# Nanobody substitutions against an ECF sigma factor

The target is an RNA polymerase sigma-70 factor of the ECF subfamily, from Sphingomonadaceae.

Target sequence: MLETCSDSAINAENRPSSCGDEAGETKRRLVRTELAYCYQRYRSMATRRLRDEIMADDAMQTFALKALEHFEQLRDAEAVQAWLRRLFEATLIDLGTRCQRDVASGRPNAAEL

Starting nanobody, numbered sequentially along the chain: QVQLQESGGGLVQAGGSLRLSCAASGSFRFMLEMDWDRQAPGKQRELVATILGSDKTKYADSVKGRFTISRDNAKNTVYLQMNSLKPEDTAVYYCNALIFVSGGGLGVYWGQGTQVTVSS

Folding the sequences together gives this model.
């Protein structure tokens, strides 16, 4: 059963309605659902950009956590995909900057020693 | 693979307390979001409390000040401390979580539920 969140005059009989405009918790559940749905696509993008599976997984963790923490920035449910895309791009830029700083400082990326 | 198991439900008198536990088992990397939902007979399931991987918490207005969500990362367990219980808290309580699993996936997982009954 699919849902739509354009609330103006819909809510037809046979379609369940779920909307992210009521409580902030409903918006966060929408974000969580969309993250799970789009995860593999975003992970593929991260892997191609970073050319490192471990960094891609770290980026995805940071991206997903930021999305769940900042869901209140989402103005309406129909904007969730665009909002997630912008957050994903910002996360990759931030991660790339940190990796460049670590390389420039000579800090090892390996875990042991 | 990943499984969530609730425990700690039961029968309690109004004004009493219960502590629910949700233990996660299986091969996973990180729990991004852990929630407690509840569903009373004939009602829609509602979100009760949330704890994020950052330890940020949120609560439904109906339970603020009475319920506390927490976690123990060493045990992969999330708790719901329920104080000052009221008959209207009677419901099946479900643990659920958004989890990065080993092997690079992201999924939502639900427990089987535990009954909480508050007698007047």
């Amino acid at each position: 059963m699919l849902e739509t969140c354009s609330d103006s005059a819909i809510n037809a009989e046979n379609r369940p309605s779920s909307c992210g405009d009521e409580a902030g918790e409903t918006k966060r559940r929408l974000v969580r659902t969309e993250l799970a749905y789009c995860y593999q696509r975003y992970r593929s993008m991260a892997t191609r950009r970073l050319r490192d599976e471990i960094m891609a997984d770290d980026a995805m963790q940071t991206f997903a956590l930021k999305a769940l923490e900042h869901f209140e920035q989402l103005r309406d449910a129909e904007a969730v995909q665009a909002w997630l895309r912008r957050l994903f791009e910002a996360t990759l830029i931030d991660l790339g900057t940190r990796c460049q700083r670590d390389v420039a400082s000579g800090r090892p990326n390996a875990a042991e020693l | 693979q990943v499984q969530l198991q609730e425990s700690g439900g039961g029968l309690v008198q109004a004004g009493g307390s219960l502590r629910l536990s949700c233990a996660a088992s299986g091969s996973f990397r990180f729990m991004l979001e852990m929630d407690w939902d509840r569903q009373a007979p004939g009602k829609q399931r509602e979100l009760v409390a949330t704890i994020l991987g950052s330890d940020k918490t949120k609560y439904a207005d109906s339970v603020k000040g009475r319920f506390t969500i927490s976690r123990d990362n060493a045990k992969n367990t999330v708790y719901l401390q329920m104080n000052s219980l009221k008959p209207e808290d009677t419901a099946v309580y479900y643990c659920n979580a958004l989890i990065f699993v080993s092997g690079g996936g992201l999924g939502v997982y639900w427990g089987q539920g535990t009954q909480v009954t508050v007698s007047s």

All structures and binding outcomes here come from computation, not measurement.

1. In which direction does N96→R push predicted binding? Sharply downward, so the starting design remains the template for the next mutant. In CDR3, N96 hydrogen-bonds to target R29 and R32. Arginine instead puts a positive charge beside target R32. The pose shifts, and binder D35 and D37 lose their salt bridges to target R29. Charge repulsion is the likely cause.

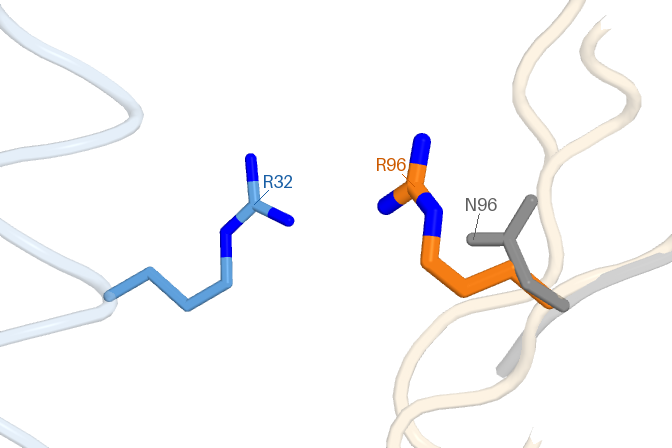
N96→R near target R32, with the old binder laid onto the new pose, the old side chain gray, the new one orange and the target blue. Throughout, dashed lines are the polar contacts of just the one model drawn; the text counts only contacts that most of the models share.

2. Is A97→R + G105→N + L106→I an upgrade over the template? No, it's a predicted downgrade. Within CDR3, position 97 still only grazes target R32, N105 hydrogen-bonds to target Q40, and I106 adds packing against target A36. However, binder T50 loses its hold on target R28, as does V108 on target R32. Those losses may outweigh the gains, though no single substitution can be blamed.

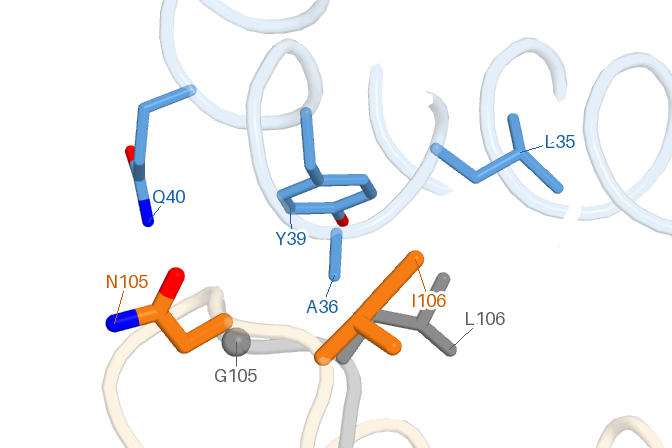
G105→N + L106→I with target L35, A36, Y39 and Q40.

3. R29→K + L32→F + D35→Y + L106→T: good idea or bad idea? Bad idea; predicted binding drops. In a shifted pose, CDR1's K29 forms a salt bridge with target D57 but sits near positive R43. F32 trades target L65 for Y39 and Q61, and T106 trades target L35 for A36. Y35 hydrogen-bonds to target R32 but lacks aspartate's salt bridges to target R28, R29 and R32, plausibly the main cost.

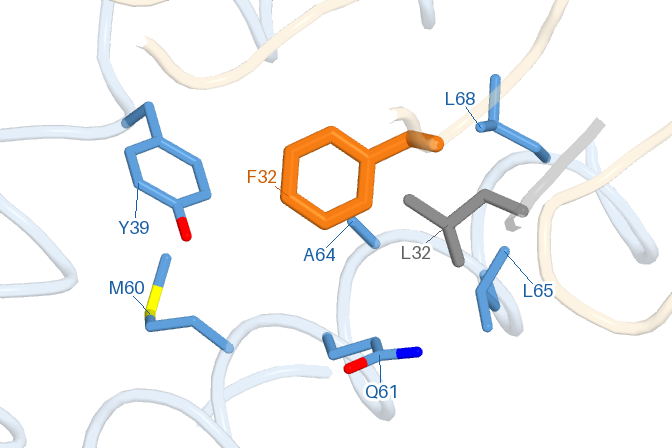
L32→F among target Y39, Q61, A64, L65 and L68.

4. Does E33→Y + D35→Q + L106→G make the association less stable? Yes, it is predicted to be far less stable. In the template, binder E33 and D35 pair with the target's arginine cluster, while L106 rests against target L35 and Y39. The mutant has no reliable pose, so its contacts are unknown. Removing both negative charges and a hydrophobic side chain probably leaves too little to anchor it.

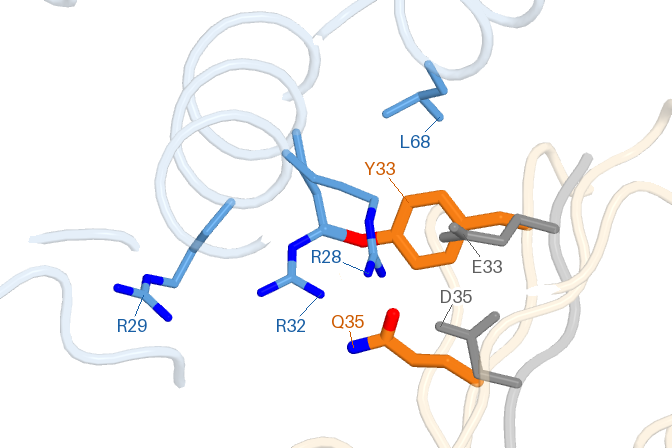
E33→Y + D35→Q with target R28, R29, R32 and L68.

5. Which way does F30→W + E33→D + T50→Y move predicted binding? Hardly anywhere, and the template stays. W30 lies against target Q61 as phenylalanine does, and D33 keeps the salt bridges to target R28 and R32. In CDR2, Y50 still touches target R28 but without threonine's hydrogen bond, and binder K58 loses its salt bridge to target E72. At position 33, charge may matter more than length.

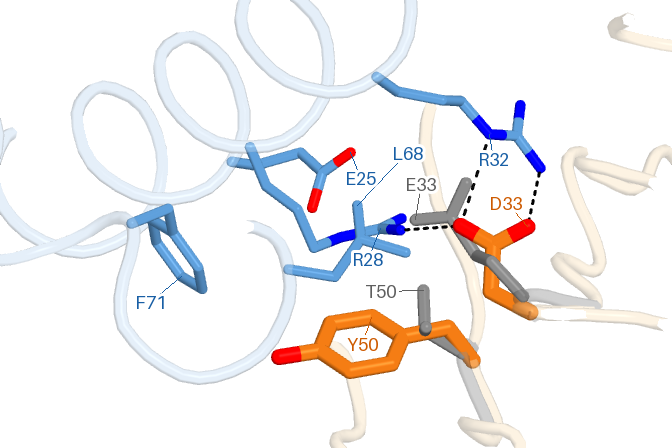
E33→D + T50→Y with target E25, R28, R32, L68 and F71.

6. Does G53→S + G104→P + V108→E improve on the template? Yes, it's a predicted upgrade and becomes the new template. In CDR3, V108 merely leans on target R32, whereas E108 adds a salt bridge to it and a hydrogen bond to target T33. P104 moves a backbone hydrogen bond from target Y39 to Q40 and meets target R43. Position 53 in CDR2 still only brushes target L65. Another acid facing the arginines and a stiffer loop could both help, but their effects aren't separated.

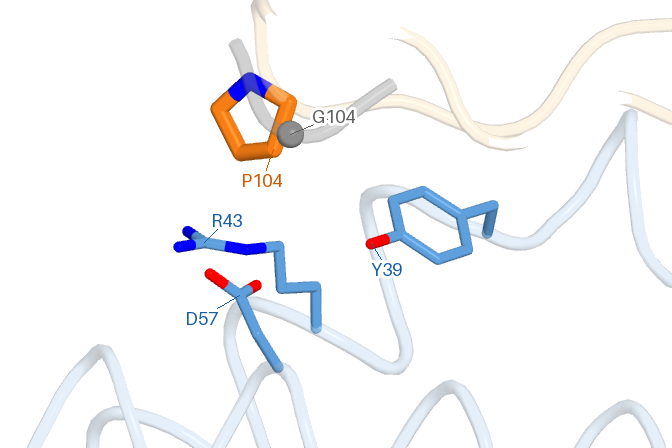
G104→P with target Y39, R43 and D57.

7. Is D35→K a good or bad idea for binding? A very bad one; predicted affinity falls steeply. Although it lies near the target's negative E25, binder D35 forms salt bridges with target R28, R29 and R32. Lysine gives these up and brings its own positive charge close to R32. This lone substitution suggests that the arginines dominate the site and favor an acid.

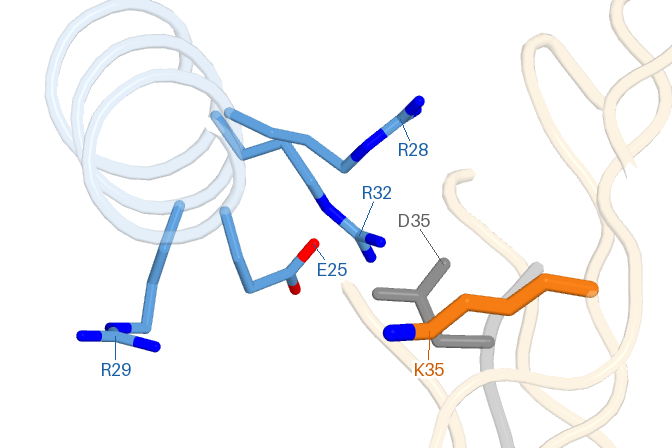
D35→K with target E25, R28, R29 and R32.

8. Does R29→L in the binder destabilize the complex? Yes, modelled stability declines. This CDR1 arginine only skims target D57 and Q61, and leucine makes no consistent contact. Elsewhere, binder P104 loses its packing against target R43. The contacts at position 29 don't really explain the decline.

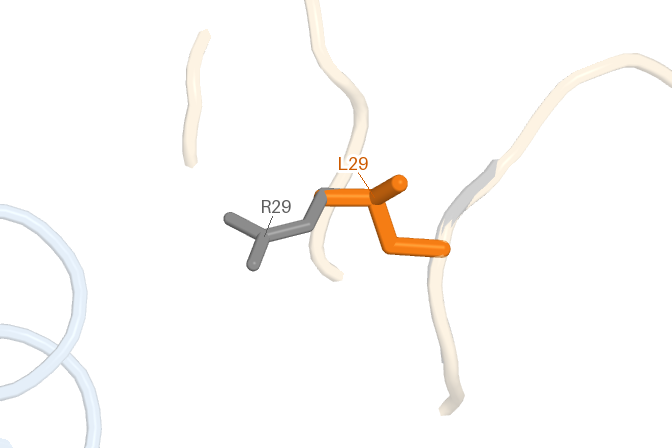
Binder R29→L, with the old binder laid onto the new pose and no target residue close enough to draw.

9. Where does L32→F + E33→Y + P104→Q send predicted binding? A long way down. Y33 hydrogen-bonds to target R32 but forfeits glutamate's salt bridges to target R28 and R32. The bulkier F32 leaves target L65 for Y39 and Q61, while Q104 loses proline's contacts with target Q40 and R43. The pose shifts, and binder D37 no longer pairs with target R29. Lost charge and altered packing may both contribute.

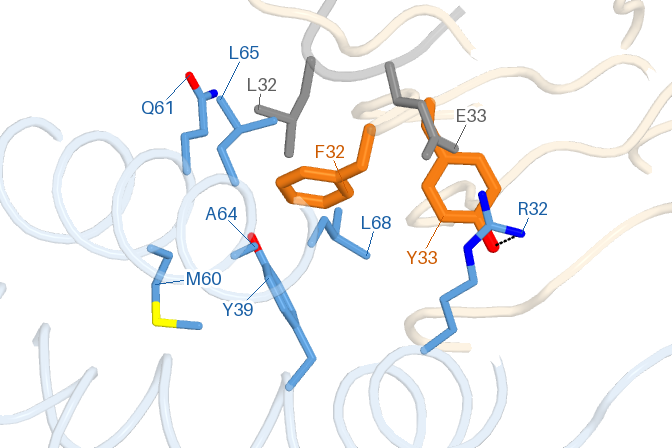
L32→F + E33→Y with target R32, Y39, Q61, A64, L65 and L68.

10. Is L32→M + E33→Y + L52→V + L106→D a step up from the template? No, it's a large predicted step down. The template's L32 and CDR2 residue L52 cover the target helix around L65 and L68, and L106 covers target L35 and Y39. No trustworthy pose emerges for the mutant. Losing the acid at 33 and placing a charge against a hydrophobic patch at 106 are reasonable suspects.

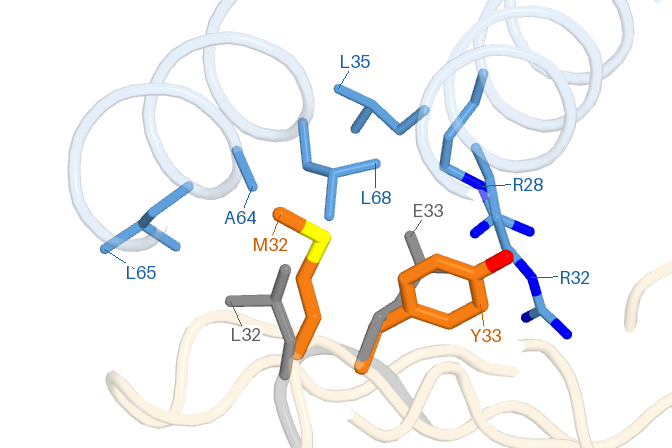
L32→M + E33→Y laid onto the template's pose, with target R28, R32, A64, L65 and L68.

11. L32→I: good move or bad move? Good move; predicted affinity rises, and this becomes the template. Both side chains sit against target A64, L65 and L68, so the contacts alone don't explain the gain. Isoleucine branches closer to the backbone and may fit this hydrophobic surface better or steady CDR1.

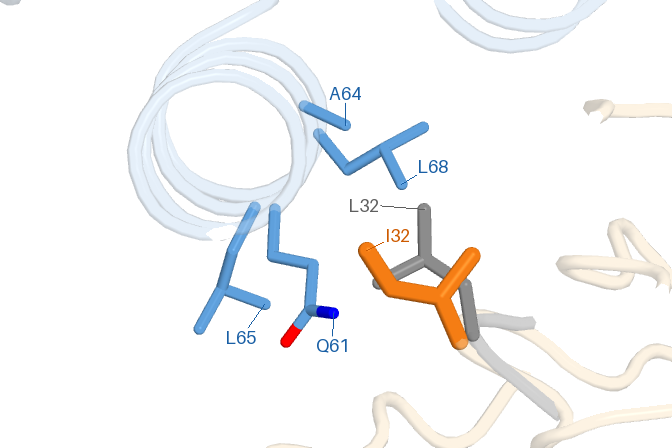
L32→I with target Q61, A64, L65 and L68.

12. Does M34→T + K56→I + K58→R + V101→L weaken the association? No, it is predicted to become more stable, and all four substitutions join the template. In CDR2, K58 rests against target F71, whereas R58 hydrogen-bonds to the backbone of target E69. I56 keeps lysine's packing on that glutamate. Positions 34 and 101 make no lasting target contact before or after, while binder N96 gains a hydrogen bond to target R29. The new hydrogen bonds may help, but the credit belongs to the set.

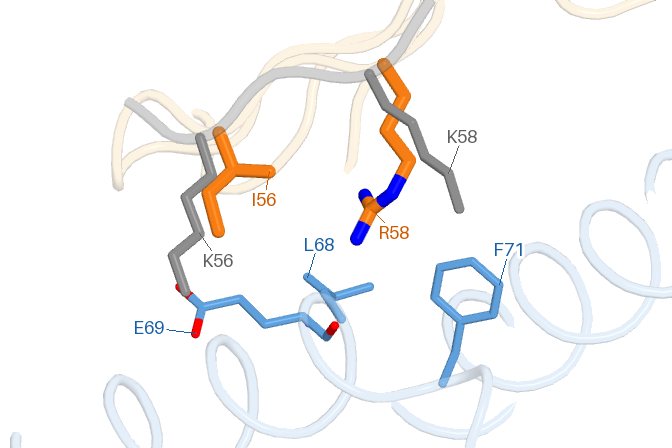
K56→I + K58→R with target L68, E69 and F71.

13. In which direction does binder R29→I push predicted binding? Nowhere much, so arginine stays. The old side chain grazes target D57 and Q61, and isoleucine grazes only Q61. A positive charge seems dispensable here, so charge loss alone is unlikely to explain leucine's poorer showing on an earlier template.

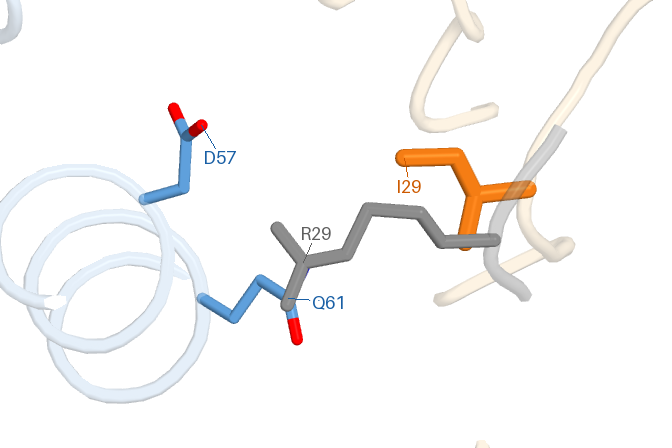
Binder R29→I with target D57 and Q61.

14. Is S54→N an upgrade for binding? No, it's a predicted sideways move and isn't kept. In CDR2, serine touches target L65 and hydrogen-bonds to target E69. Asparagine retains only the packing, which suggests that this hydrogen bond adds little, perhaps because water can replace it.

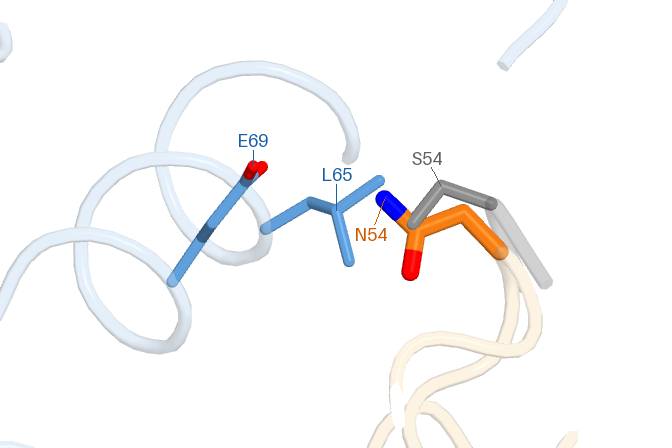
S54→N with target L65 and E69.

15. How about G105→K, good idea or bad? Bad idea; computed binding weakens. Both residues make only glancing contact with target Y39 and Q40. Nearby, however, binder F100 loses packing against target M60, and E108 against target T33. Glycine may permit a CDR3 shape that seats these neighbors well.

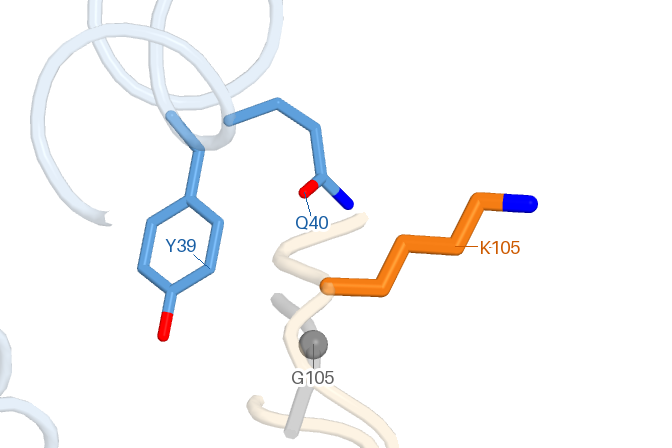
G105→K with target Y39 and Q40.

16. Does T50→N make the complex less stable? No, predicted stability is about the same, and the template is unchanged. Here T50 in CDR2 scarcely reaches target R28, and asparagine does likewise. Exchanging small polar residues at such a marginal contact appears to matter little.

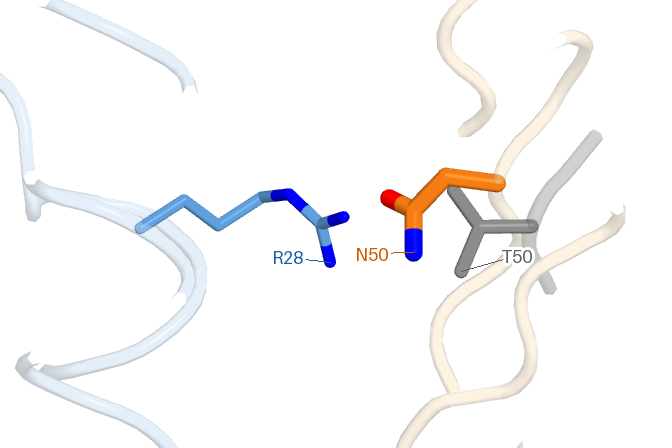
T50→N with target R28.

The best design overall is mutant 12, predicted to bind far better than the start. It carries L32→I + M34→T + G53→S + K56→I + K58→R + V101→L + G104→P + V108→E, and its interface is modelled with confidence.

Final sequence: QVQLQESGGGLVQAGGSLRLSCAASGSFRFMIETDWDRQAPGKQRELVATILSSDITRYADSVKGRFTISRDNAKNTVYLQMNSLKPEDTAVYYCNALIFLSGPGLGEYWGQGTQVTVSS

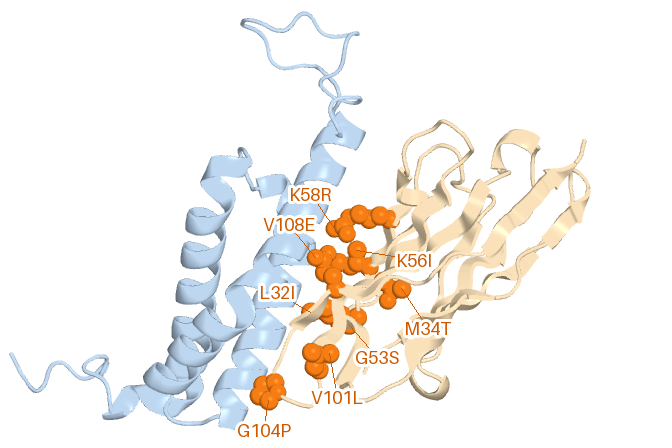
The final complex, with the target pale blue, the binder pale orange and side chains that differ from the start as orange spheres.

Above all, the predictions favor negative charge facing target R28, R29 and R32. Binder E33, D35, D37 and E108 supply it, supported by hydrogen bonds from neutral N96. Aspartate also appears acceptable at 33.

Around that core, they favor hydrophobic cover: binder I32 on target A64, L65 and L68, with binder L52 and L98 alongside, and F100 and L106 around target Y39. Binder P104 and R58 add contacts at the edges, though each arrives with other substitutions. Binder positions 50 and 54 tolerate asparagine without benefit.

The predictions argue most clearly against positive charge at binder positions 35 and 96, and they prefer glycine to lysine at 105 and arginine to leucine at 29. Tyrosine at 33, phenylalanine at 32 and neutral residues at 35 also look best avoided, although they appear only in combinations.